# A nanobody against 7,8-dihydroneopterin aldolase

The starting design is a 117-residue nanobody (VHH) that sits across helices and neighbouring loops of 7,8-dihydroneopterin aldolase from Nocardioides zeae. Every binding outcome here comes from a predicted interface, so structures and outcomes alike are computed rather than measured.

Target sequence: MTDELAVRGIECWAHHGVFPDERREGQRFVVDLVLGLDTAPAAASDDLHDTVDYGSLTMAVKAAVESDPVDLVETVVQRIADVVLLERRVEWVRVTLHKPDAPIPTTFTDVALTIERKRGPR

Starting design: QVQLVESGGGLVQSGDSLRLSCTASGRTDLIVAMGWYRQAPGKRRELVADIVMGGSTDYADSVKGRFTISRDNTKDTVYLQMNSLKPEDTAVYYCNAKTAPGLREYWGKGTQVTVSS

Computed backbone of the complex, before any changes:
């Protein structure tokens, strides 16, 4: 059993997609993270060094999303998970990537991909 | 896109301490981890310590309890405090940074640390 830390609504502007307009113009992406971790050490010590610096983590995720356009949202979510799992305290991560302005010729609210990845053996 | 400059190396005696510094420049907003590696003559480059953007640290078994990695508030500079130095710690110490996306690595030119008996 692990505790969960969530960071929701990370707003990014990025150029991922297969269509030329997506690559040229970019669009909004939104990231939600849920981190599986053990909070007991930080609760005992009240020491920032015993927990995840979610502020710095958020900025690293934003940078990863906004760099080096790729074709598929599957590639982007895996990239996000890889960055988050550099943090050894994180046992697993659930990543949701929202692409609400995807160029689909109909009215819709959102396109979202959710993945879950756990720390593998080193 | 990222340049790393090490400083603080030198010649010291066994049991002494040294503090290494590494300052990053360029696209430092993309850095997700920084660390120190070392390479002795004829040996492979090995991890000494690293620190990730979320604050987690890792150390080689041979330096645990003696070396401490830290970074400043700007997160552009990392330090390696090396206490109780041994002749076996003699090596060129290299700063490393990993960047998003893809965890691309950048390396400094290295700084020599020599520990005499």
């Amino acid at each position: 059993m692990t505790d969960e830390l969530a960071v929701r609504g990370i707003e990014c502007w990025a150029h991922h997609g297969v269509f030329p307009d997506e690559r040229r113009e970019g669009q909004r992406f939104v990231v939600d993270l849920v981190l599986g971790l053990d909070t007991a050490p930080a609760a005992a010590s009240d020491d920032l060094h015993d927990t995840v610096d979610y502020g710095s983590l958020t900025m690293a995720v934003k940078a990863a999303v906004e760099s080096d356009p790729v074709d598929l949202v599957e590639t982007v979510v895996q990239r996000i998970a890889d960055v988050v799992l550099l943090e050894r305290r994180v046992e697993w991560v659930r990543v949701t990537l929202h692409k609400p302005d995807a160029p689909i010729p109909t009215t819709f609210t959102d396109v979202a991909l959710t993945i879950e990845r756990k720390r593998g053996p080193r | 896109q990222v340049q790393l400059v090490e400083s603080g190396g030198g010649l010291v005696q066994s049991g002494d301490s040294l503090r290494l510094s590494c300052t990053a420049s360029g696209r430092t907003d993309l850095i997700v981890a920084m660390g120190w590696y070392r390479q002795a003559p004829g040996k492979r480059r090995e991890l000494v310590a690293d620190i990730v953007m979320g604050g987690s640290t890792d150390y080689a078994d041979s330096v645990k309890g003696r070396f401490t990695i830290s970074r400043d508030n700007t997160k552009d500079t990392v330090y390696l405090q090396m206490n109780s130095l041994k002749p076996e710690d003699t090596a060129v110490y290299y700063c490393n940074a990993k960047t998003a996306p893809g965890l691309r690595e950048y390396w400094g030119k290295g700084t020599q640390v020599t520990v005499s008996s």

Numbering is sequential along each chain and follows no antibody scheme. In the binder's CDR1, L30 rests on target A63 and V32 on target L86. In CDR2, V52 lies against target L86 and E87, G54 to S56 hydrogen-bond to target loops, and D50 and D58 pair with target R88. CDR3 places A100, P101 and L103 over target A64, D68, R79 and L86. Framework K75 reaches target D53 and S56. This is the first working design.

## L30V

Binder L30 leans on A63 in a target helix. With L30V, predicted binding is down against the working design.

The mutant has no reliable pose from which to read contacts. Valine is shorter and branches closer to the backbone, so it may fail to reach the small alanine.

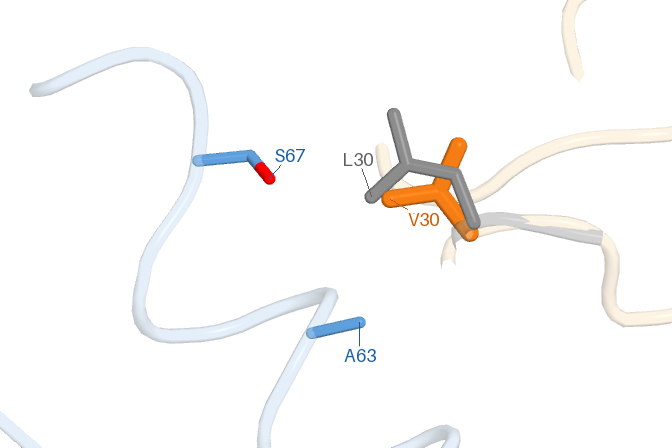
L30V is overlaid on the earlier pose near target A63 and S67, with the old side chain gray, the new one orange and target residues blue. Here and below, any dashes link polar atoms that lie close in one sampled model; a bond that most other predictions lack is treated as absent in the text.

## D50E/G54E

Binder D50 forms a salt bridge with target R88. Binder G54 hydrogen-bonds through its backbone to target E87 and to the backbone of target D53. The D50E/G54E mutant is expected to bind less strongly.

Its placement is uncertain. A glutamate between two target acids could be both crowded and repelled, but its effect cannot be separated from that of D50E.

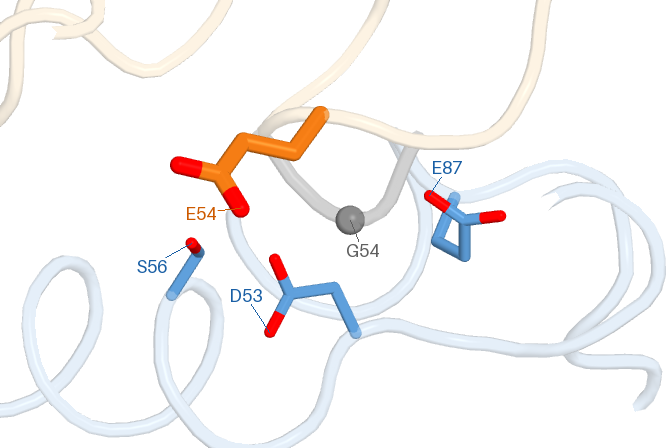
G54E is overlaid on the earlier pose beside target D53, S56 and E87.

## L103V

Binder L103, in CDR3, makes a hydrophobic contact with target L86. If the binder carries L103V, it is predicted to hold the target less strongly.

No dependable pose emerges. Valine keeps the nonpolar character, which suggests that leucine's length or shape matters here.

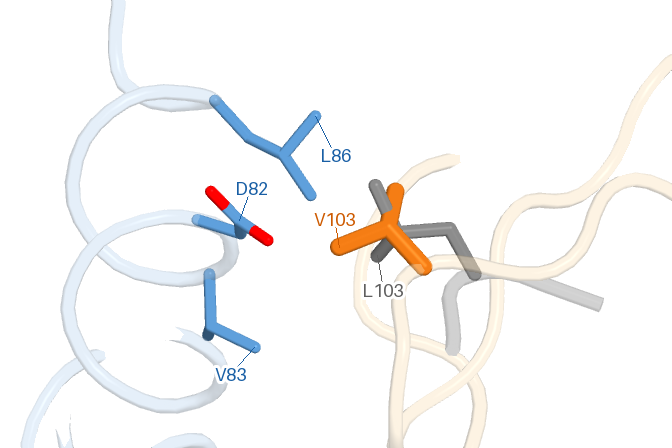
L103V is shown with target D82, V83 and L86.

## L30E

This mutation puts an acid in place of the binder leucine that touches target A63. L30E lowers computed binding relative to the working design.

The model cannot place the mutant with confidence. Alanine offers a carboxylate no partner, so the cost of drawing that charge out of water may go unpaid.

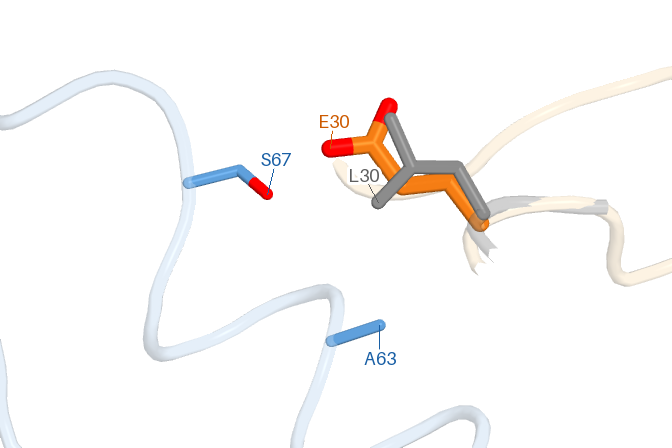
L30E is overlaid on the earlier pose near target A63 and S67.

## G54D/P101Y

Binder G54 bonds to target D53 and E87, while binder P101 lies against target D68 and R79. The G54D/P101Y mutant probably binds less strongly, according to the prediction.

Its contacts are unresolved. Aspartate could repel the nearby acids, and tyrosine could be too bulky for the proline's place. Either or both may be responsible.

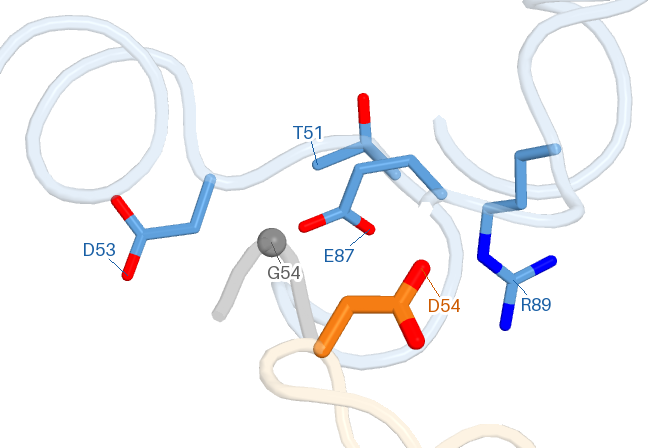
G54D is shown among target T51, D53, E87 and R89.

## G54P

Binder G54 meets target D53 and E87 through its main chain. Given G54P, the binder is expected to bind less strongly.

No trustworthy complex results. Proline lacks the backbone NH and restricts the loop's angles, which could disrupt those hydrogen bonds.

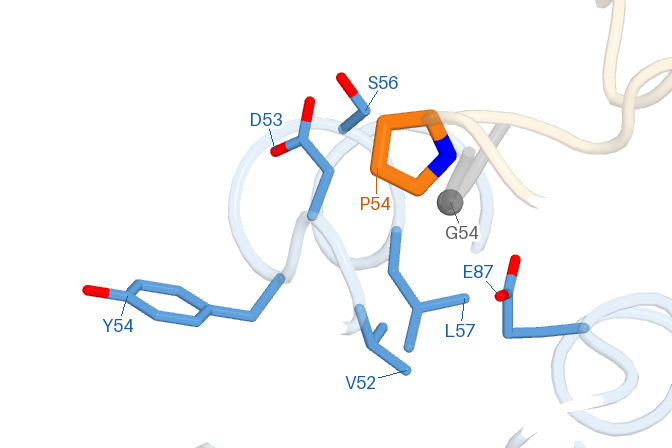
G54P is overlaid on the earlier pose, with target residues including D53, L57 and E87.

## G54M/S56Y

Binder G54 bonds to target D53 and E87, and binder S56 hydrogen-bonds to target E87 and R89. With G54M/S56Y, modelled binding falls below that of the working design.

The pose is too uncertain to interpret. Large side chains may keep this closely fitted loop away from the target, though neither mutation is tested alone.

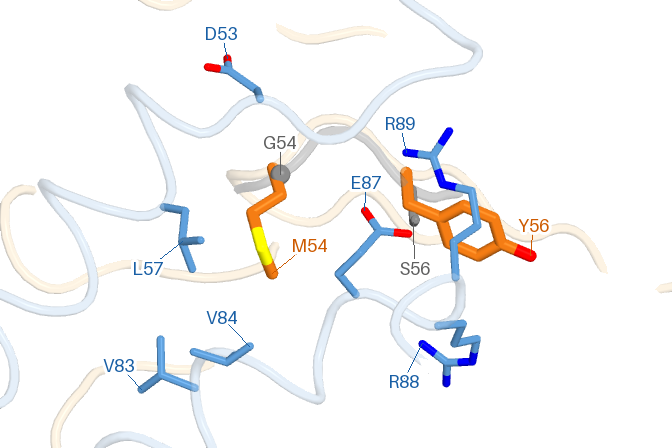
G54M/S56Y is shown with target residues including D53, L57, E87, R88 and R89.

## D29E

Binder D29, in CDR1, only grazes target A63. The D29E mutant is predicted to bind about as strongly, and the starting sequence remains the working design.

E29 is just as peripheral, which may explain the tolerance. Elsewhere, binder V32 picks up target V83, and binder G54 loses its hydrogen bond to target E87.

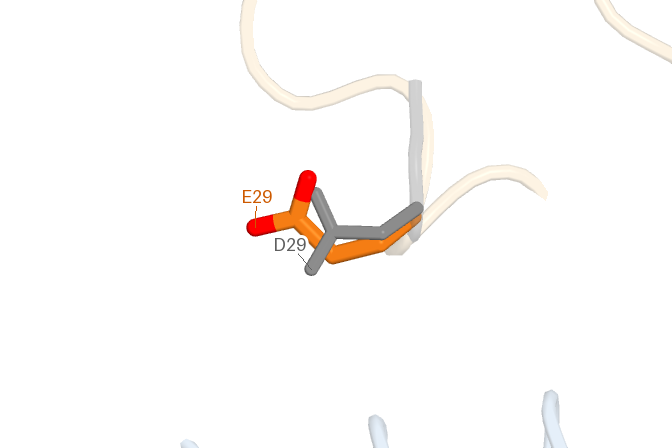
D29E is shown with no target residue close enough to draw.

## T57A

Binder T57, in CDR2, has only marginal contact with target R88. If the binder is changed by T57A, it is predicted to bind less strongly.

The mutant cannot be reliably positioned, and so faint a contact does not explain the loss. A side chain larger than alanine may help support the loop.

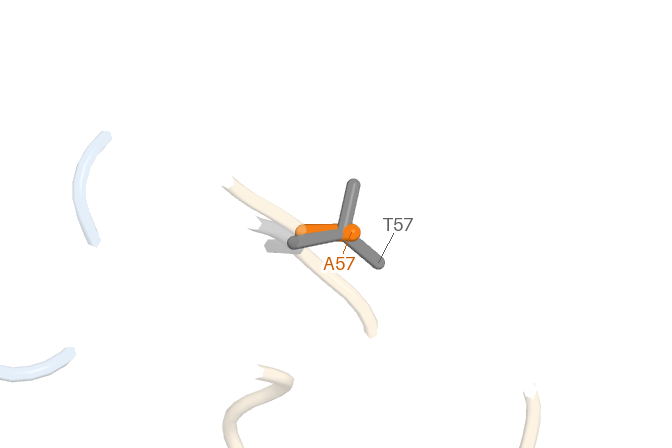
T57A is shown with no target residue in drawing range.

## M53V/D58E

Binder M53 brushes target D53, S56, L57 and A60, while binder D58 lies against target R88 in a salt bridge. With M53V/D58E, predicted binding is up by a large margin, and this mutant becomes the working design.

V53 now packs against target S56 and A60, and E58 keeps both the packing and the salt bridge with target R88. Binder V32 gains target V83 and binder G54 loses its bond to target E87, but the same shifts accompany D29E without benefit. Compact valine may seat better on the helix than flexible methionine, and glutamate may reach the arginine more comfortably. The gain belongs to the pair.

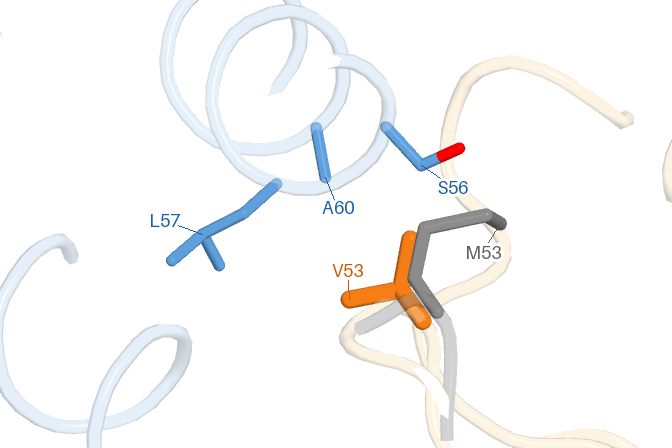
M53V is shown against target S56, L57 and A60.

## G54A

In the working design, binder G54 shares a backbone hydrogen bond with target D53. The G54A mutant is expected to bind more strongly, and the mutation is carried forward.

A54 keeps that bond, packs against target L57 and E87, and hydrogen-bonds through its backbone to target R89. Binder S56 gains a bond to the backbone of target R88, and binder K75 settles against target S56, while binder V52 leaves target E87. A methyl group plausibly fills a small space and steadies the loop, while keeping the NH that proline removes.

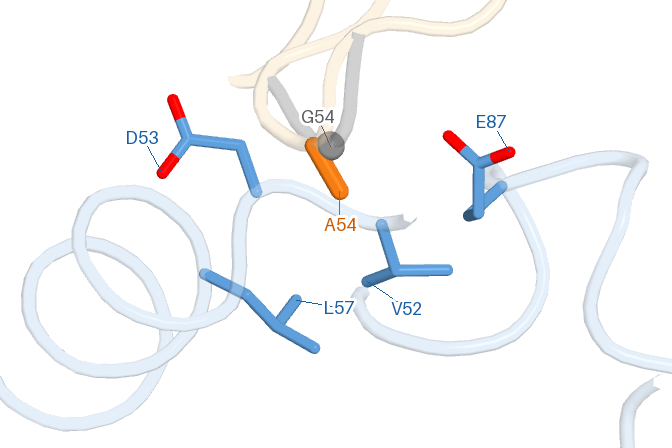
G54A is shown with target V52, D53, L57 and E87.

## S56W

Binder S56 now hydrogen-bonds to target E87 and to the backbone of target R88, against which it also rests. With S56W, the binder is predicted to bind far less strongly.

No convincing pose remains. Tryptophan removes the hydroxyl and adds a large ring, probably too much for this close polar fit. The earlier mutant containing S56Y is consistent with that reading.

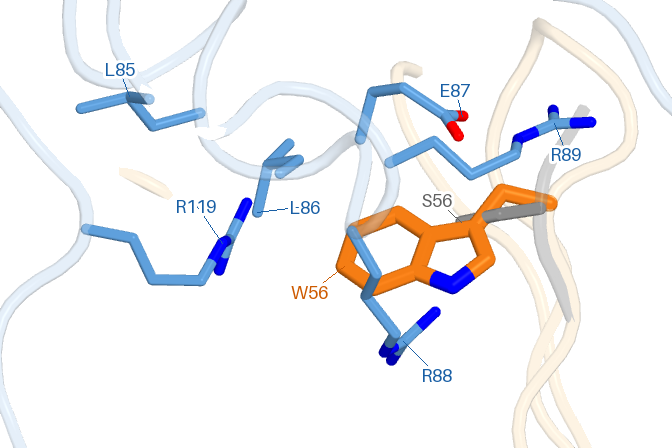
S56W is overlaid on the earlier pose, with target residues including E87, R88 and R89.

## P101T

Binder P101 sits against target D68 and R79. P101T raises computed binding over the working design and is kept.

T101 retains those contacts, extends to target A64 and S67, and hydrogen-bonds to target D68. Nearby, binder R27 bonds to target S67, binder A100 resumes packing on target A64, and binder L103 reaches target D82. Binder A54 loses target L57, binder S56 loses its bond to the target R88 backbone, and a salt bridge from binder R71 to target D53 disappears. Threonine probably suits this polar patch because it stays compact while supplying a hydroxyl that proline lacks.

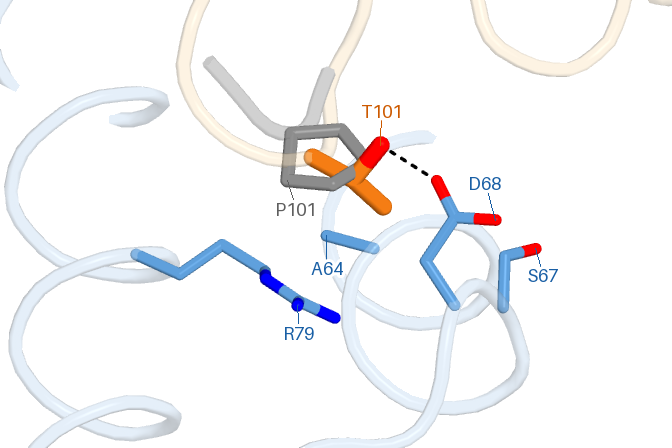
P101T is shown with target A64, S67, D68 and R79.

## T57I

Binder T57 has no persistent target contact in the working design. The T57I mutant is modelled to bind about as strongly and is not adopted.

I57 also stays clear of the target, so the threonine hydroxyl appears dispensable.

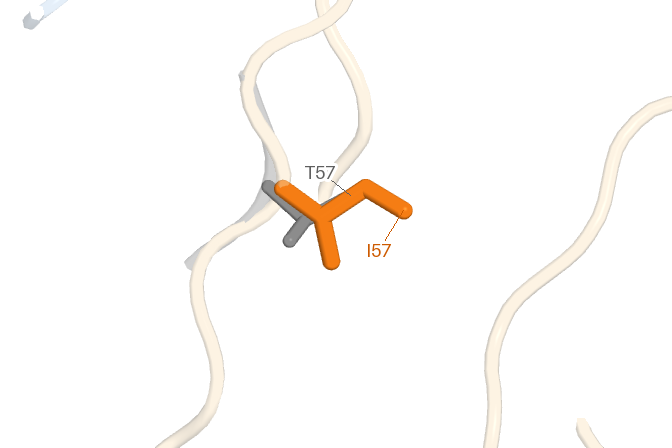
T57I is shown with no target residue near enough to include.

## T101Y

Binder T101 touches target A64, S67, D68 and R79 and hydrogen-bonds to D68. If the binder takes T101Y, it is expected to bind far less strongly.

Y101 keeps only the packing on target D68 and R79, and binder R27 loses its bond to target S67. Tyrosine also has a hydroxyl, but its long, rigid ring probably carries that group too far out to replace threonine's.

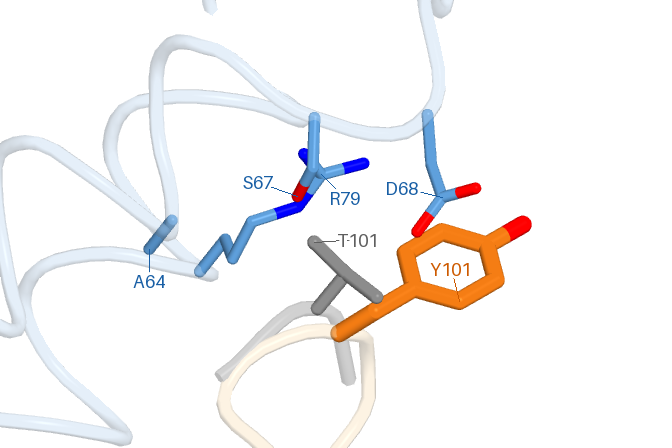
T101Y is shown with target A64, S67, D68 and R79.

## T57K

This mutation places a positive charge at binder T57, which has no regular partner on the target. With T57K, predicted binding is roughly flat, and the working design stays unchanged.

K57 finds no lasting partner either. Since threonine, isoleucine and lysine fare alike, the earlier loss with alanine may reflect the binder's own structure.

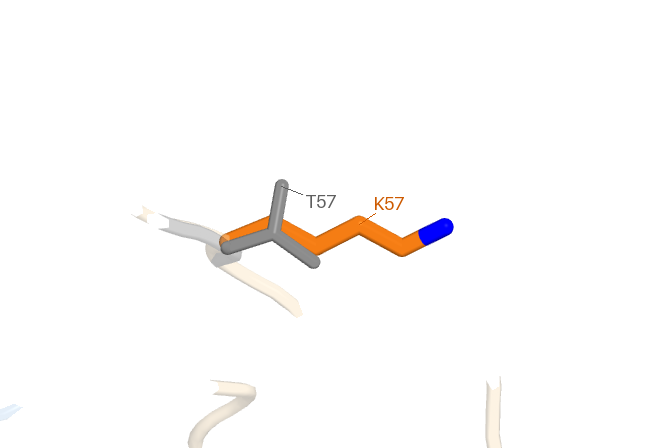
T57K is shown with no target residue close enough to draw.

## L30T/A100F

Binder L30 now rests on target A63 and S67, and binder A100 on target A64. The L30T/A100F mutant is predicted to bind far less strongly.

The pose shifts. T30 loses steady contact, while F100 spreads over target A64, S67, D68 and R79. Binder R27 trades its bond to target S67 for a salt bridge with target D68. Binder A54 replaces binder V53 against target S56, and binder V32 leaves target V83. Losing leucine may hurt, as it does in L30V and L30E, and the ring may displace the binder despite its wider contacts. The two effects are not separated.

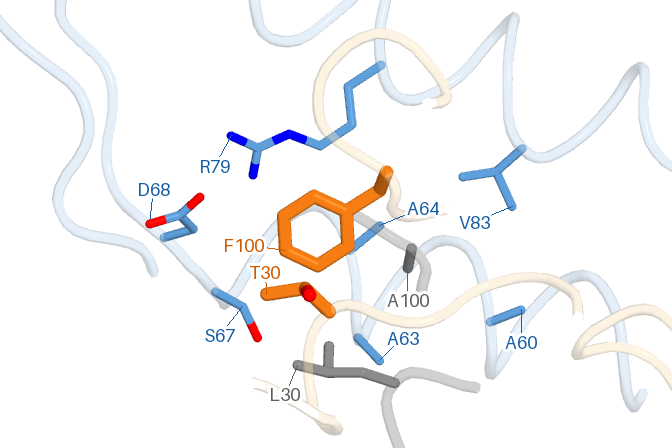
L30T/A100F is shown with target residues including A63, A64, S67, D68 and R79.

## G102T

Binder G102, in CDR3, just skims target R79. With G102T, the binder is expected to bind less strongly, so glycine stays.

T102 makes no stable contact. Binder L103 loses target D82, while binder V52 regains target E87. Glycine may allow a backbone turn that positions its neighbours and that branched threonine resists.

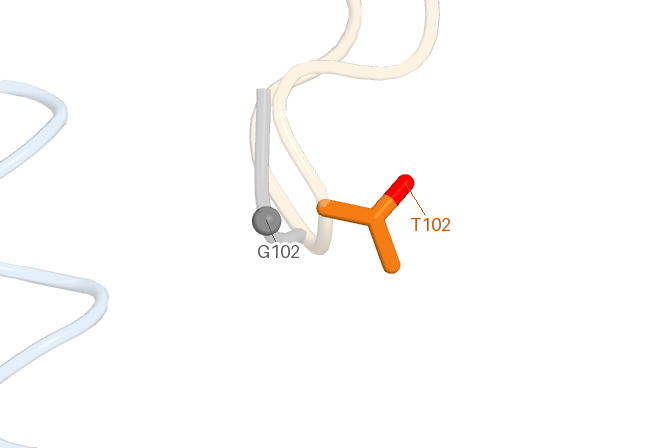
G102T is shown with no target residue in drawing range.

## The final design

The best design overall is M53V/G54A/D58E/P101T. Its predicted binding is far stronger than that of the start, and its interface is modelled with confidence.

Final sequence: QVQLVESGGGLVQSGDSLRLSCTASGRTDLIVAMGWYRQAPGKRRELVADIVVAGSTEYADSVKGRFTISRDNTKDTVYLQMNSLKPEDTAVYYCNAKTATGLREYWGKGTQVTVSS

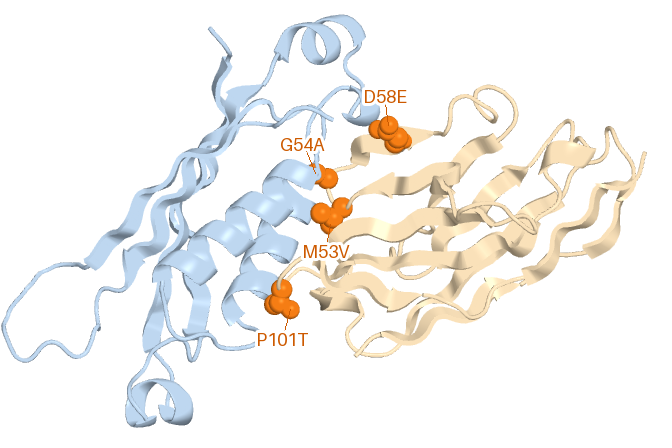
The final complex is shown with the target pale blue, the binder pale orange and the side chains that differ from the start as orange spheres.

## What this target wants from a binder

In CDR2, the predictions favor compact side chains. Binder V53 fits against target S56 and A60, A54 pairs its backbone with target D53, and binder S56 bonds to target E87. An acid at binder position 58 meets target R88, though E58 and V53 are supported only as a pair.

In CDR3, they favor a small hydrogen-bond donor at 101, where threonine engages target D68, followed by glycine at 102. Leucines at binder positions 30 and 103 provide hydrophobic reach to target A63 and L86, respectively. Binder R27, V32, V52 and K75 also carry contacts but are untested by mutation.

The predictions disfavor tryptophan at binder position 56, tyrosine at 101, proline at 54, glutamate at 30, and shortening either leucine to valine. Acidic or long residues at 54 and phenylalanine at 100 are suspect, but appear only in double mutants. Peripheral positions 29 and 57 offer no predicted gain among the residues tried, and 57 is better kept larger than alanine.